# Tuning an antibody against Sm D2, mutation by mutation

A proline sits at the start of a short helix in small nuclear ribonucleoprotein Sm D2, a core spliceosome protein, here from saccharomyceta fungi. Its ring marks one end of a site that continues across neighboring strands, where leucines and valines lie among polar side chains. The starting antibody Fv placed its light chain by the helix and its heavy chain over the strands.

The target, possibly one domain of the protein: MDAPDYEFSQGPLRLLATAVQQDKKVLVSLRNTHKLVASVKAFDKHCNMVLENVKEFWYDGEDGNKALRERYTAKMFLRGDSVVLVLHHE

The starting design: VH: QVQLQQSGPELVRPGVSVKISCKGSGYNFTEAFLHWVKQSHAKSLEWIGVFIPPFGLKNYNQKFKGRATMTVDKSSSTAYMELARLTSEDSAIYYCARSDEDLEEGIFKYYWGQGTSVTVSS VL: DIVLTQSPASLAVSLGQRATISCRASESVSFGDINLLNWFQQKPGQPPKLLISAASKQVSGVPARFIGSGSGTDFSLNIHPVEEDDTAMYFCQQFLFMPFTFGGGTKLEIK

Predicted structure:
């Protein structure tokens, strides 16, 4: 899995290529509703990612009483099919 | 029921600032994706920025960066957008919007405030 | 910025007929298998209302006669049968790349 030796400087995967090249954090929304704030160290054309310094956020509990939970993971492999949305974190 | 109530119309002179409020109902309003959108003369929509308080993310459209400031008061469940150095080009309706990612209802739901008319005249 | 070009800018459709609104993006707004494009309806004097999420997903409470389709750069909103209540502006929005952008809008009138 290597970031930017393809046509990634053009097209949608440049979101990930830019994040790697500029060492920018991203917010990743997952299909399970969790959010990740992390650095992208590598990715591929299928949006699989190697992430570092991952803060994971989710809501736990029942409607009306949900609490925001956090978890830290130093390094994570994220499957691309889990990804809904990627935003650059300023 | 997600409801967003915005502050009332503003008539201001060029060069001043305006600060628009957006009060949300519901338990987690200040934990959602909070957007601000400009609509000039009921046609083109321009995204101003998004603020996601729990994740520390603020991202402004470059066109508004340096003039627009988005903030949130969690205790009152109110979002604010301040736009500085107004010109006649800033006369528009300004919307706040909340977006949620909800797998059961659809991936990207939006709830909009009623809009705040800003008129900049000499 | 990703430019969304809607066509037509306006159309008049007889009651019960089909309205088709096109949205073309200047580059793909698909990421993985997700099309990051929404459709909004805005009736006169009202804020926008989400009709279709992620190109084709029906939003709860939206009539089944609103059907979104497309992928990549080419998207459409079909309204069939058109009803009197459908007089509105319709906007597409991409949310893949910041700044998020909207199409220029399509005005639908019932003739």
């Amino acid at each position: 899995m290597d970031a930017p030796d393809y046509e990634f400087s053009q097209g949608p995967l440049r979101l990930l290529a830019t994040a790697v090249q500029q060492d920018k954090k991203v917010l990743v929304s997952l299909r399970n509703t969790h959010k990740l704030v992390a650095s992208v160290k590598a990715f591929d054309k299928h949006c699989n990612m190697v992430l570092e310094n991952v803060k994971e956020f989710w809501y736990d509990g029942e409607d009306g009483n949900k609490a925001l939970r956090e978890r830290y993971t130093a390094k994570m492999f994220l499957r691309g099919d889990s990804v809904v949305l990627v935003l650059h974190h300023e | 029921q997600v409801q967003l109530q915005q502050s009332g119309p503003e008539l201001v002179r060029p060069g001043v600032s305006v600060k628009i409020s957006c009060k949300g109902s519901g338990y987690n309003f200040t934990e959602a994706f909070l957007h601000w959108v400009k609509q000039s003369h009921a046609k083109s929509l321009e995204w101003i920025g998004v603020f996601i308080p729990p994740f520390g993310l603020k991202n402004y459209n470059q066109k508004f960066k340096g003039r627009a400031t988005m903030t949130v008061d969690k205790s009152s469940s109110t979002a604010y957008m301040e736009l500085a150095r107004l010109t006649s080009e800033d006369s528009a309706i300004y919307y706040c919007a909340r977006s949620d990612e909800d797998l059961e209802e659809g991936i990207f739901k939006y709830y909009w405030g009623q809009g705040t008319s800003v008129t900049v005249s000499s | 910025d990703i430019v969304l070009t809607q066509s037509p800018a306006s159309l008049a459709v007889s009651l019960g007929q089909r309205a088709t609104i096109s949205c073309r993006a200047s580059e793909s707004v698909s990421f993985g298998d997700i099309n990051l494009l929404n459709w909004f309806q805005q009736k006169p004097g009202q804020p926008p209302k989400l009709l279709i999420s992620a190109a084709s997903k029906q939003v709860s409470g939206v009539p089944a006669r609103f059907i979104g389709s497309g992928s990549g750069t080419d998207f459409s909103l079909n309204i069939h049968p058109v009803e009197e209540d459908d007089t509105a502006m319709y906007f597409c929005q991409q949310f893949l790349f910041m700044p998020f952008t909207f199409g220029g809008g399509t005005k639908l009138e019932i003739k």

All structures and binding changes here were predicted by computation, and none was checked by experiment. Numbering runs sequentially along each chain rather than following an antibody scheme, and binder residues are labeled heavy or light. Each candidate was made from, and compared with, the working design, meaning the best one so far.

## Light L96→V

As a result of light L96→V, predicted affinity fell. This CDR-L3 leucine had rested against target P12 and L15, and the valine version could not be placed reliably. The shorter side chain may have reached the helix less well. Leucine stayed.

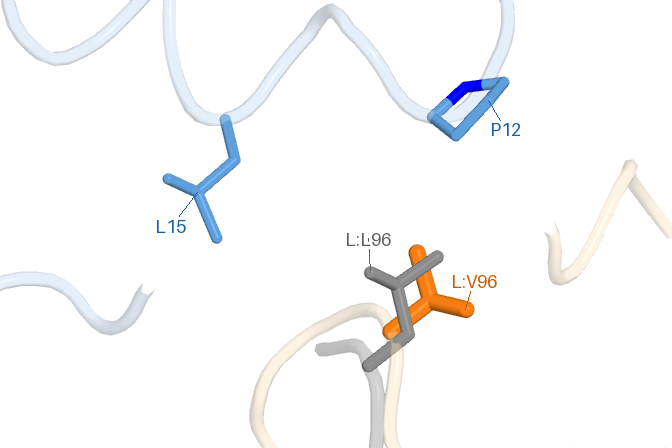
Light L96→V beside target P12 and L15, with the old side chain gray, the new one orange and target residues blue. Each close-up shows one of several predicted models, with close polar atoms joined by dashes; the text follows the consensus of the predictions, so the two can differ.

## Heavy L57→F

The model output for heavy L57→F was improved binding. In CDR-H2, leucine had touched target L27 and H89, and the broader phenylalanine also reached L87 and H88. Heavy K58 and N59 gained hydrogen bonds to the target backbone at E90 and H88, while heavy F55 lost its bond to H89. Fuller coverage of the target's end probably helped, and this became the working design.

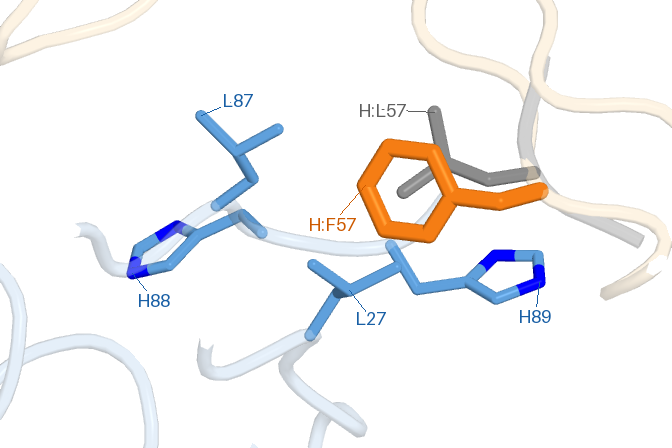
Heavy L57→F with target L27, L87, H88 and H89.

## Light L96→W

With light L96→W present, the binder's hold was predicted to loosen. Tryptophan met target P12 as leucine had, and light E27 gained a hydrogen bond to the backbone of target G11. However, light F31 lost target L16 and V86, suggesting that the bulky ring disturbed nearby packing. The mutation was dropped.

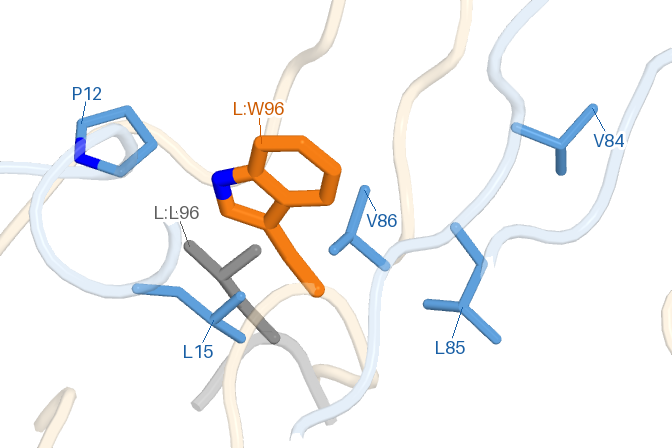
Light L96→W with target P12, L15 and V84 through V86.

## Heavy E31→M + light S30→V + light I34→W

Heavy E31→M + light S30→V + light I34→W likely left modelled complex formation about the same. In CDR-H1, methionine extended the contact with target Y59 to F57, W58 and L68. In CDR-L1, valine only grazed target P12, like serine before it, while tryptophan kept V84 and added R31 and a hydrogen bond to the V83 backbone. Heavy K58 lost its bond to target E90. The wider footprint brought no clear benefit and was not kept.

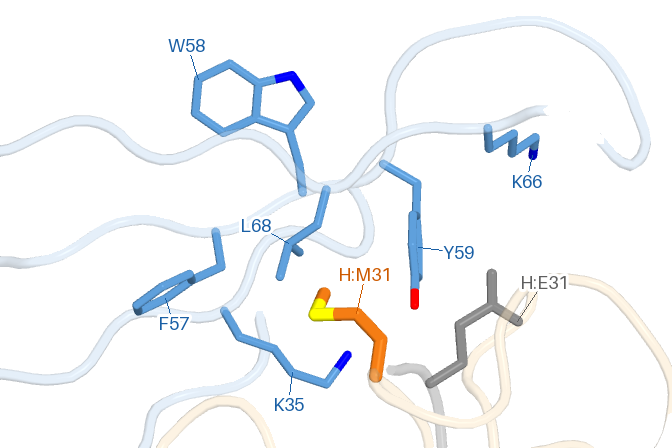
Heavy E31→M with target F57, W58, Y59 and L68.

## Light E27→K + light L96→V + light F97→Y

The light E27→K + L96→V + F97→Y change seemed to hurt predicted binding badly. Light E27 had formed a salt bridge with target R14, light L96 had touched P12, and light F97 had lain against R14 and L15. No dependable structure emerged, and the candidate was discarded. Lysine may have repelled the arginine, and the valine had already fared poorly alone, but the blame could not be divided.

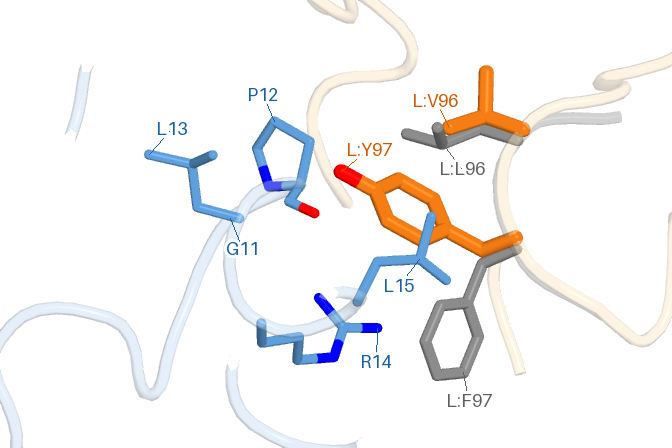
Light F97→Y and L96→V, overlaid on the working design's pose, with target G11 through L15.

## Heavy E101→D

With heavy E101→D, predicted affinity was neither clearly gained nor lost. The shorter CDR-H3 acid preserved the hydrogen bond to target S29 and the salt bridge to K35, so either length apparently served. Heavy F108 picked up target L85, while heavy L103 lost T33 and heavy K58 lost E90. The working design kept glutamate.

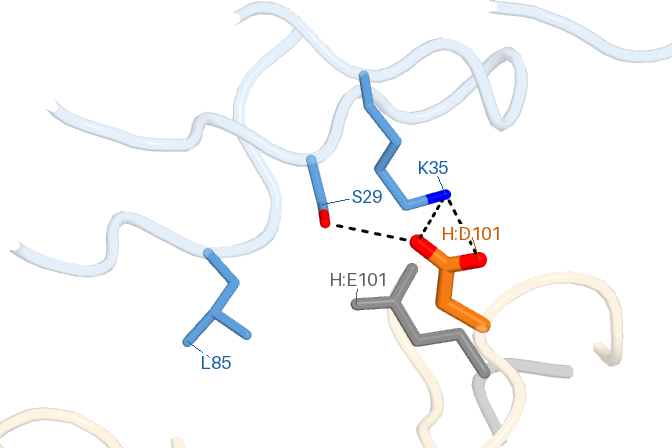
Heavy E101→D with target S29, K35 and L85.

## Light F31→L + light L36→F + light L96→P

For light F31→L + L36→F + L96→P, the model indicated severely impaired binding. Light F31 had nestled among target P12, L16, C47, V83 and V86, with light L36 skimming V84 and L85 and light L96 touching P12. The candidate had no trustworthy placement and was set aside. Loss of the aromatic ring, crowding by the new phenylalanine or a proline-constrained loop could each have contributed.

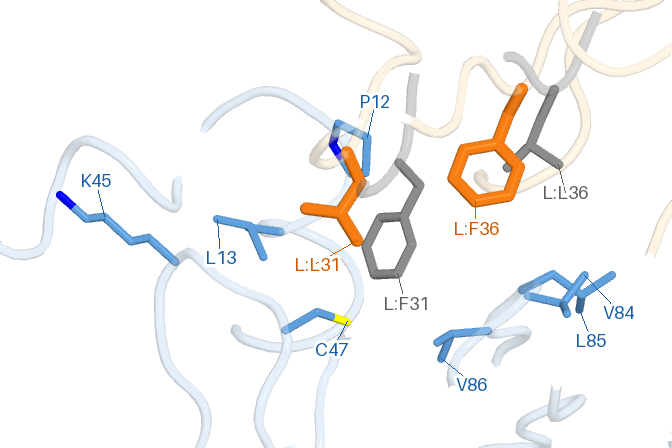
Light F31→L and L36→F with target P12, L13, C47 and V84 through V86.

## Light G32→N

Light G32→N likely favored complex formation, according to the prediction. This CDR-L1 glycine had made no consistent contact. Asparagine settled against target C47 and hydrogen-bonded to the backbone at G80 and V83. An amide suits exposed backbone groups, which plausibly outweighed light F31 losing target L16. The mutation joined the working design.

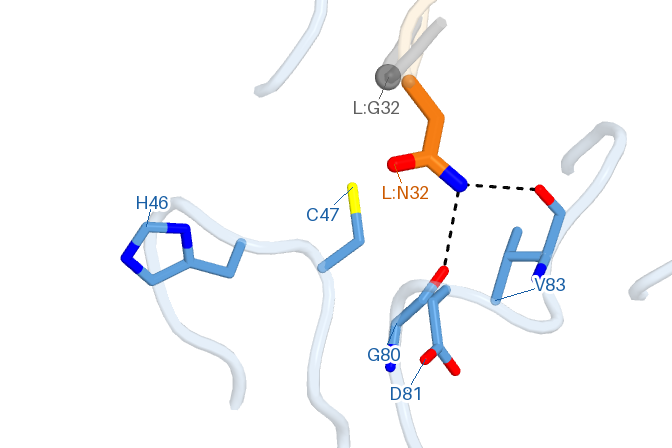
Light G32→N with target H46, C47, G80, D81 and V83.

## Heavy F55→V + heavy G56→D + heavy F57→L + light M98→Y

Heavy F55→V + G56→D + F57→L + light M98→Y seemed to help predicted binding. In CDR-L3, tyrosine retained methionine's contact with target L87 and added packing and a backbone hydrogen bond at H88. In CDR-H2, valine gave up target K35 but bonded through its backbone to H89, and aspartate kept glycine's backbone bond to that histidine.

Restoring heavy L57 released target L87 and H88, and the bonds from heavy K58 and N59 disappeared. Tyrosine may have taken over that patch, though its effect was not isolated. All four mutations were carried forward.

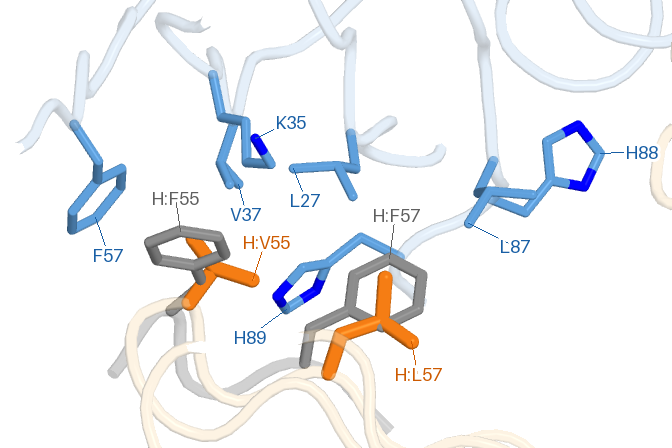
Heavy F55→V and F57→L with target L27, K35, V37, F57 and L87 through H89.

## Heavy E31→V + heavy L57→M + heavy L103→V + heavy E104→P

After heavy E31→V + L57→M + L103→V + E104→P, computed affinity stayed roughly level. Heavy V31 preserved the contacts with target Y59, and methionine added L87 and H88 to L27 and H89. The mutated CDR-H3 residues lost their faint touch on target T33, and heavy V55 and D56 lost their backbone bonds to H89. Gains and losses may have canceled, and the working design stood.

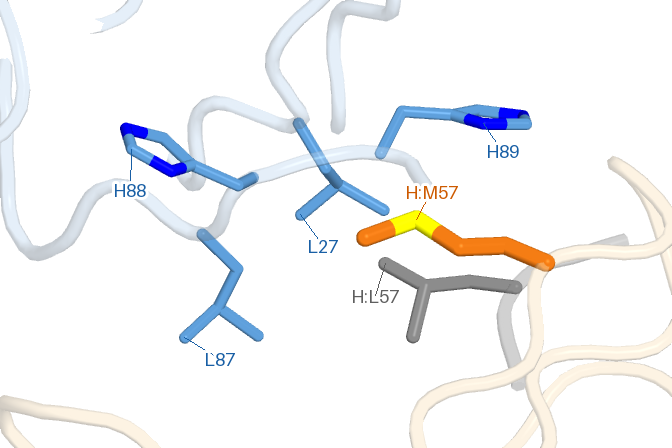
Heavy L57→M with target L27, L87, H88 and H89.

## Heavy E31→R + light F31→L + light F97→L

Modelling heavy E31→R + light F31→L + light F97→L gave impaired binding. Arginine stayed against target Y59 without the backbone hydrogen bond. Light L31 lost target L13, L15 and L16, light L97 lost P12 and R14, and light N32 no longer bonded to V83. The leucines probably covered the helix less fully than the rings had, although neither was tested alone. None of these mutations was kept.

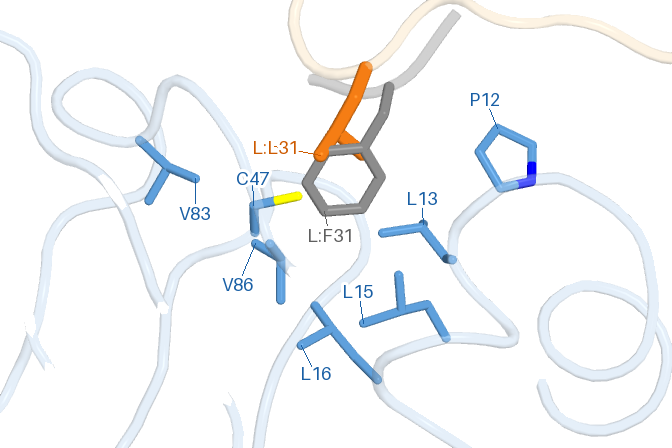
Light F31→L with target P12, L13, L15, L16, C47, V83 and V86.

## Heavy I52→Y + heavy E101→D + heavy L103→G

Provided heavy I52→Y + E101→D + L103→G was present, the binder's hold was expected to tighten. In CDR-H2, isoleucine had hardly reached target L27, whereas tyrosine lay across L27, K35 and F57. Heavy E101 had by now only brushed the target, and aspartate recovered the S29 hydrogen bond and K35 salt bridge. Glycine, like the leucine it replaced, made little contact.

Nearby, heavy F33 gained target L87 and heavy P54 gained target F57, while heavy E31 and D56 lost backbone bonds. Tyrosine was a plausible contributor, since aspartate alone had been neutral, but that test used a different background. The trio entered the working design together.

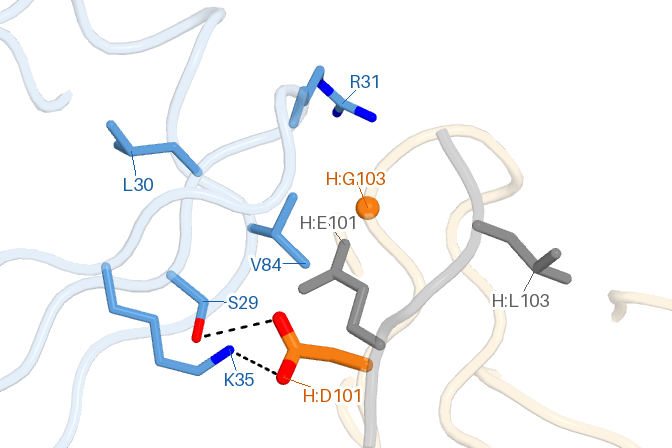
Heavy E101→D and L103→G with target S29, L30, R31, K35 and V84.

## Light S30→T

Light S30→T likely left predicted complex formation unaffected. Both small CDR-L1 side chains merely skirted target P12, so the added methyl group apparently had little to engage. Serine remained.

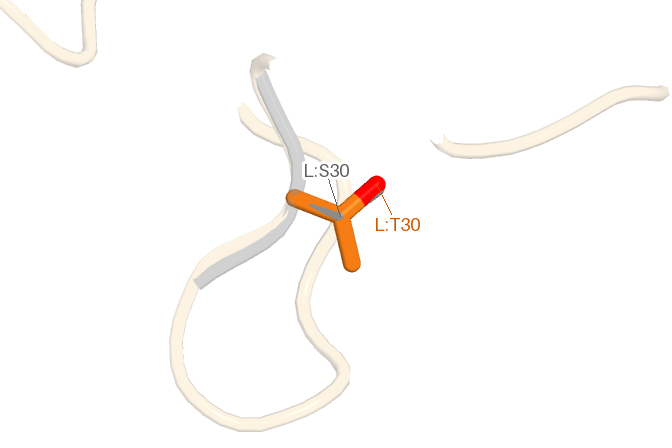
Light S30→T, with no target residue near enough to draw.

## Heavy L57→N

The heavy L57→N change seemed to hurt modelled binding greatly. Asparagine touched and hydrogen-bonded to target H89 but lost leucine's contact with L27. Heavy P54 also lost target F57, heavy V55 its bond to H89, and light S28 its contact with P12. A polar amide was probably a poor substitute for nonpolar packing here, and leucine was retained.

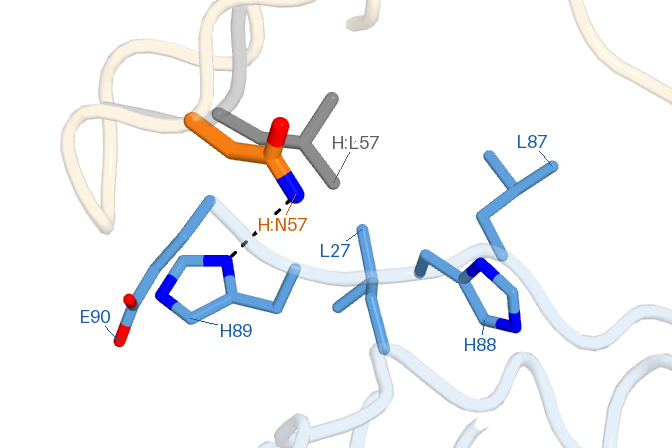
Heavy L57→N with target L27 and L87 through E90.

## Heavy E104→D

Heavy E104→D brought no clear gain or loss of predicted affinity. This CDR-H3 glutamate had only glanced off target R31, and aspartate made no lasting contact, so there was probably little to lose. The working design was unchanged.

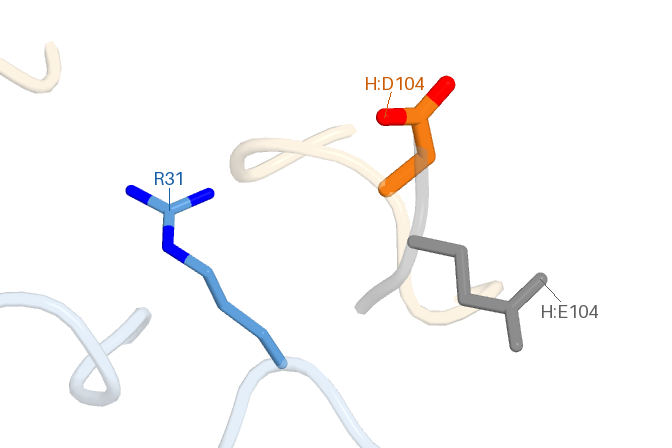
Heavy E104→D near target R31.

## What the predictions favor

The best design carried heavy I52→Y + F55→V + G56→D + E101→D + L103→G and light G32→N + M98→Y. Its interface was modelled with confidence, and its predicted binding was far better than the starting design's.

Its sequence: VH: QVQLQQSGPELVRPGVSVKISCKGSGYNFTEAFLHWVKQSHAKSLEWIGVFYPPVDLKNYNQKFKGRATMTVDKSSSTAYMELARLTSEDSAIYYCARSDDDGEEGIFKYYWGQGTSVTVSS VL: DIVLTQSPASLAVSLGQRATISCRASESVSFNDINLLNWFQQKPGQPPKLLISAASKQVSGVPARFIGSGSGTDFSLNIHPVEEDDTAMYFCQQFLFYPFTFGGGTKLEIK

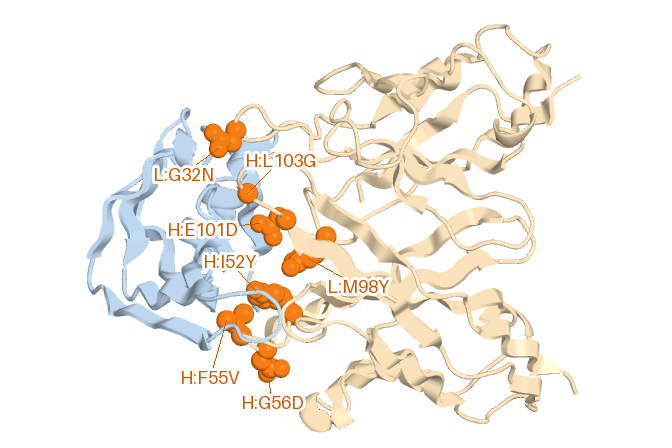
The whole final complex, with the target pale blue, the binder pale orange and side chains that differ from the start as orange spheres.

Around target P12, the predictions favored keeping aromatic rings at light 31 and 97, leucine at light 96, and an acid at light 27 facing target R14. Of these, only light 96 was tested alone. Beside the helix, they favored asparagine at light 32 to engage the target backbone.

Across the strands, they favored a hydrophobic side chain at heavy 57 against target L27, and accepted either acid at heavy 101 for target S29 and K35. Tyrosines at heavy 52 and light 98 broadened the packing, each within a successful group of mutations. Light 30 and heavy 104 tolerated conservative swaps without benefit.

The predictions argued against a polar amide at heavy 57, against shrinking or enlarging light L96, and against combinations that removed the rings on the helix or reversed the charge opposite target R14.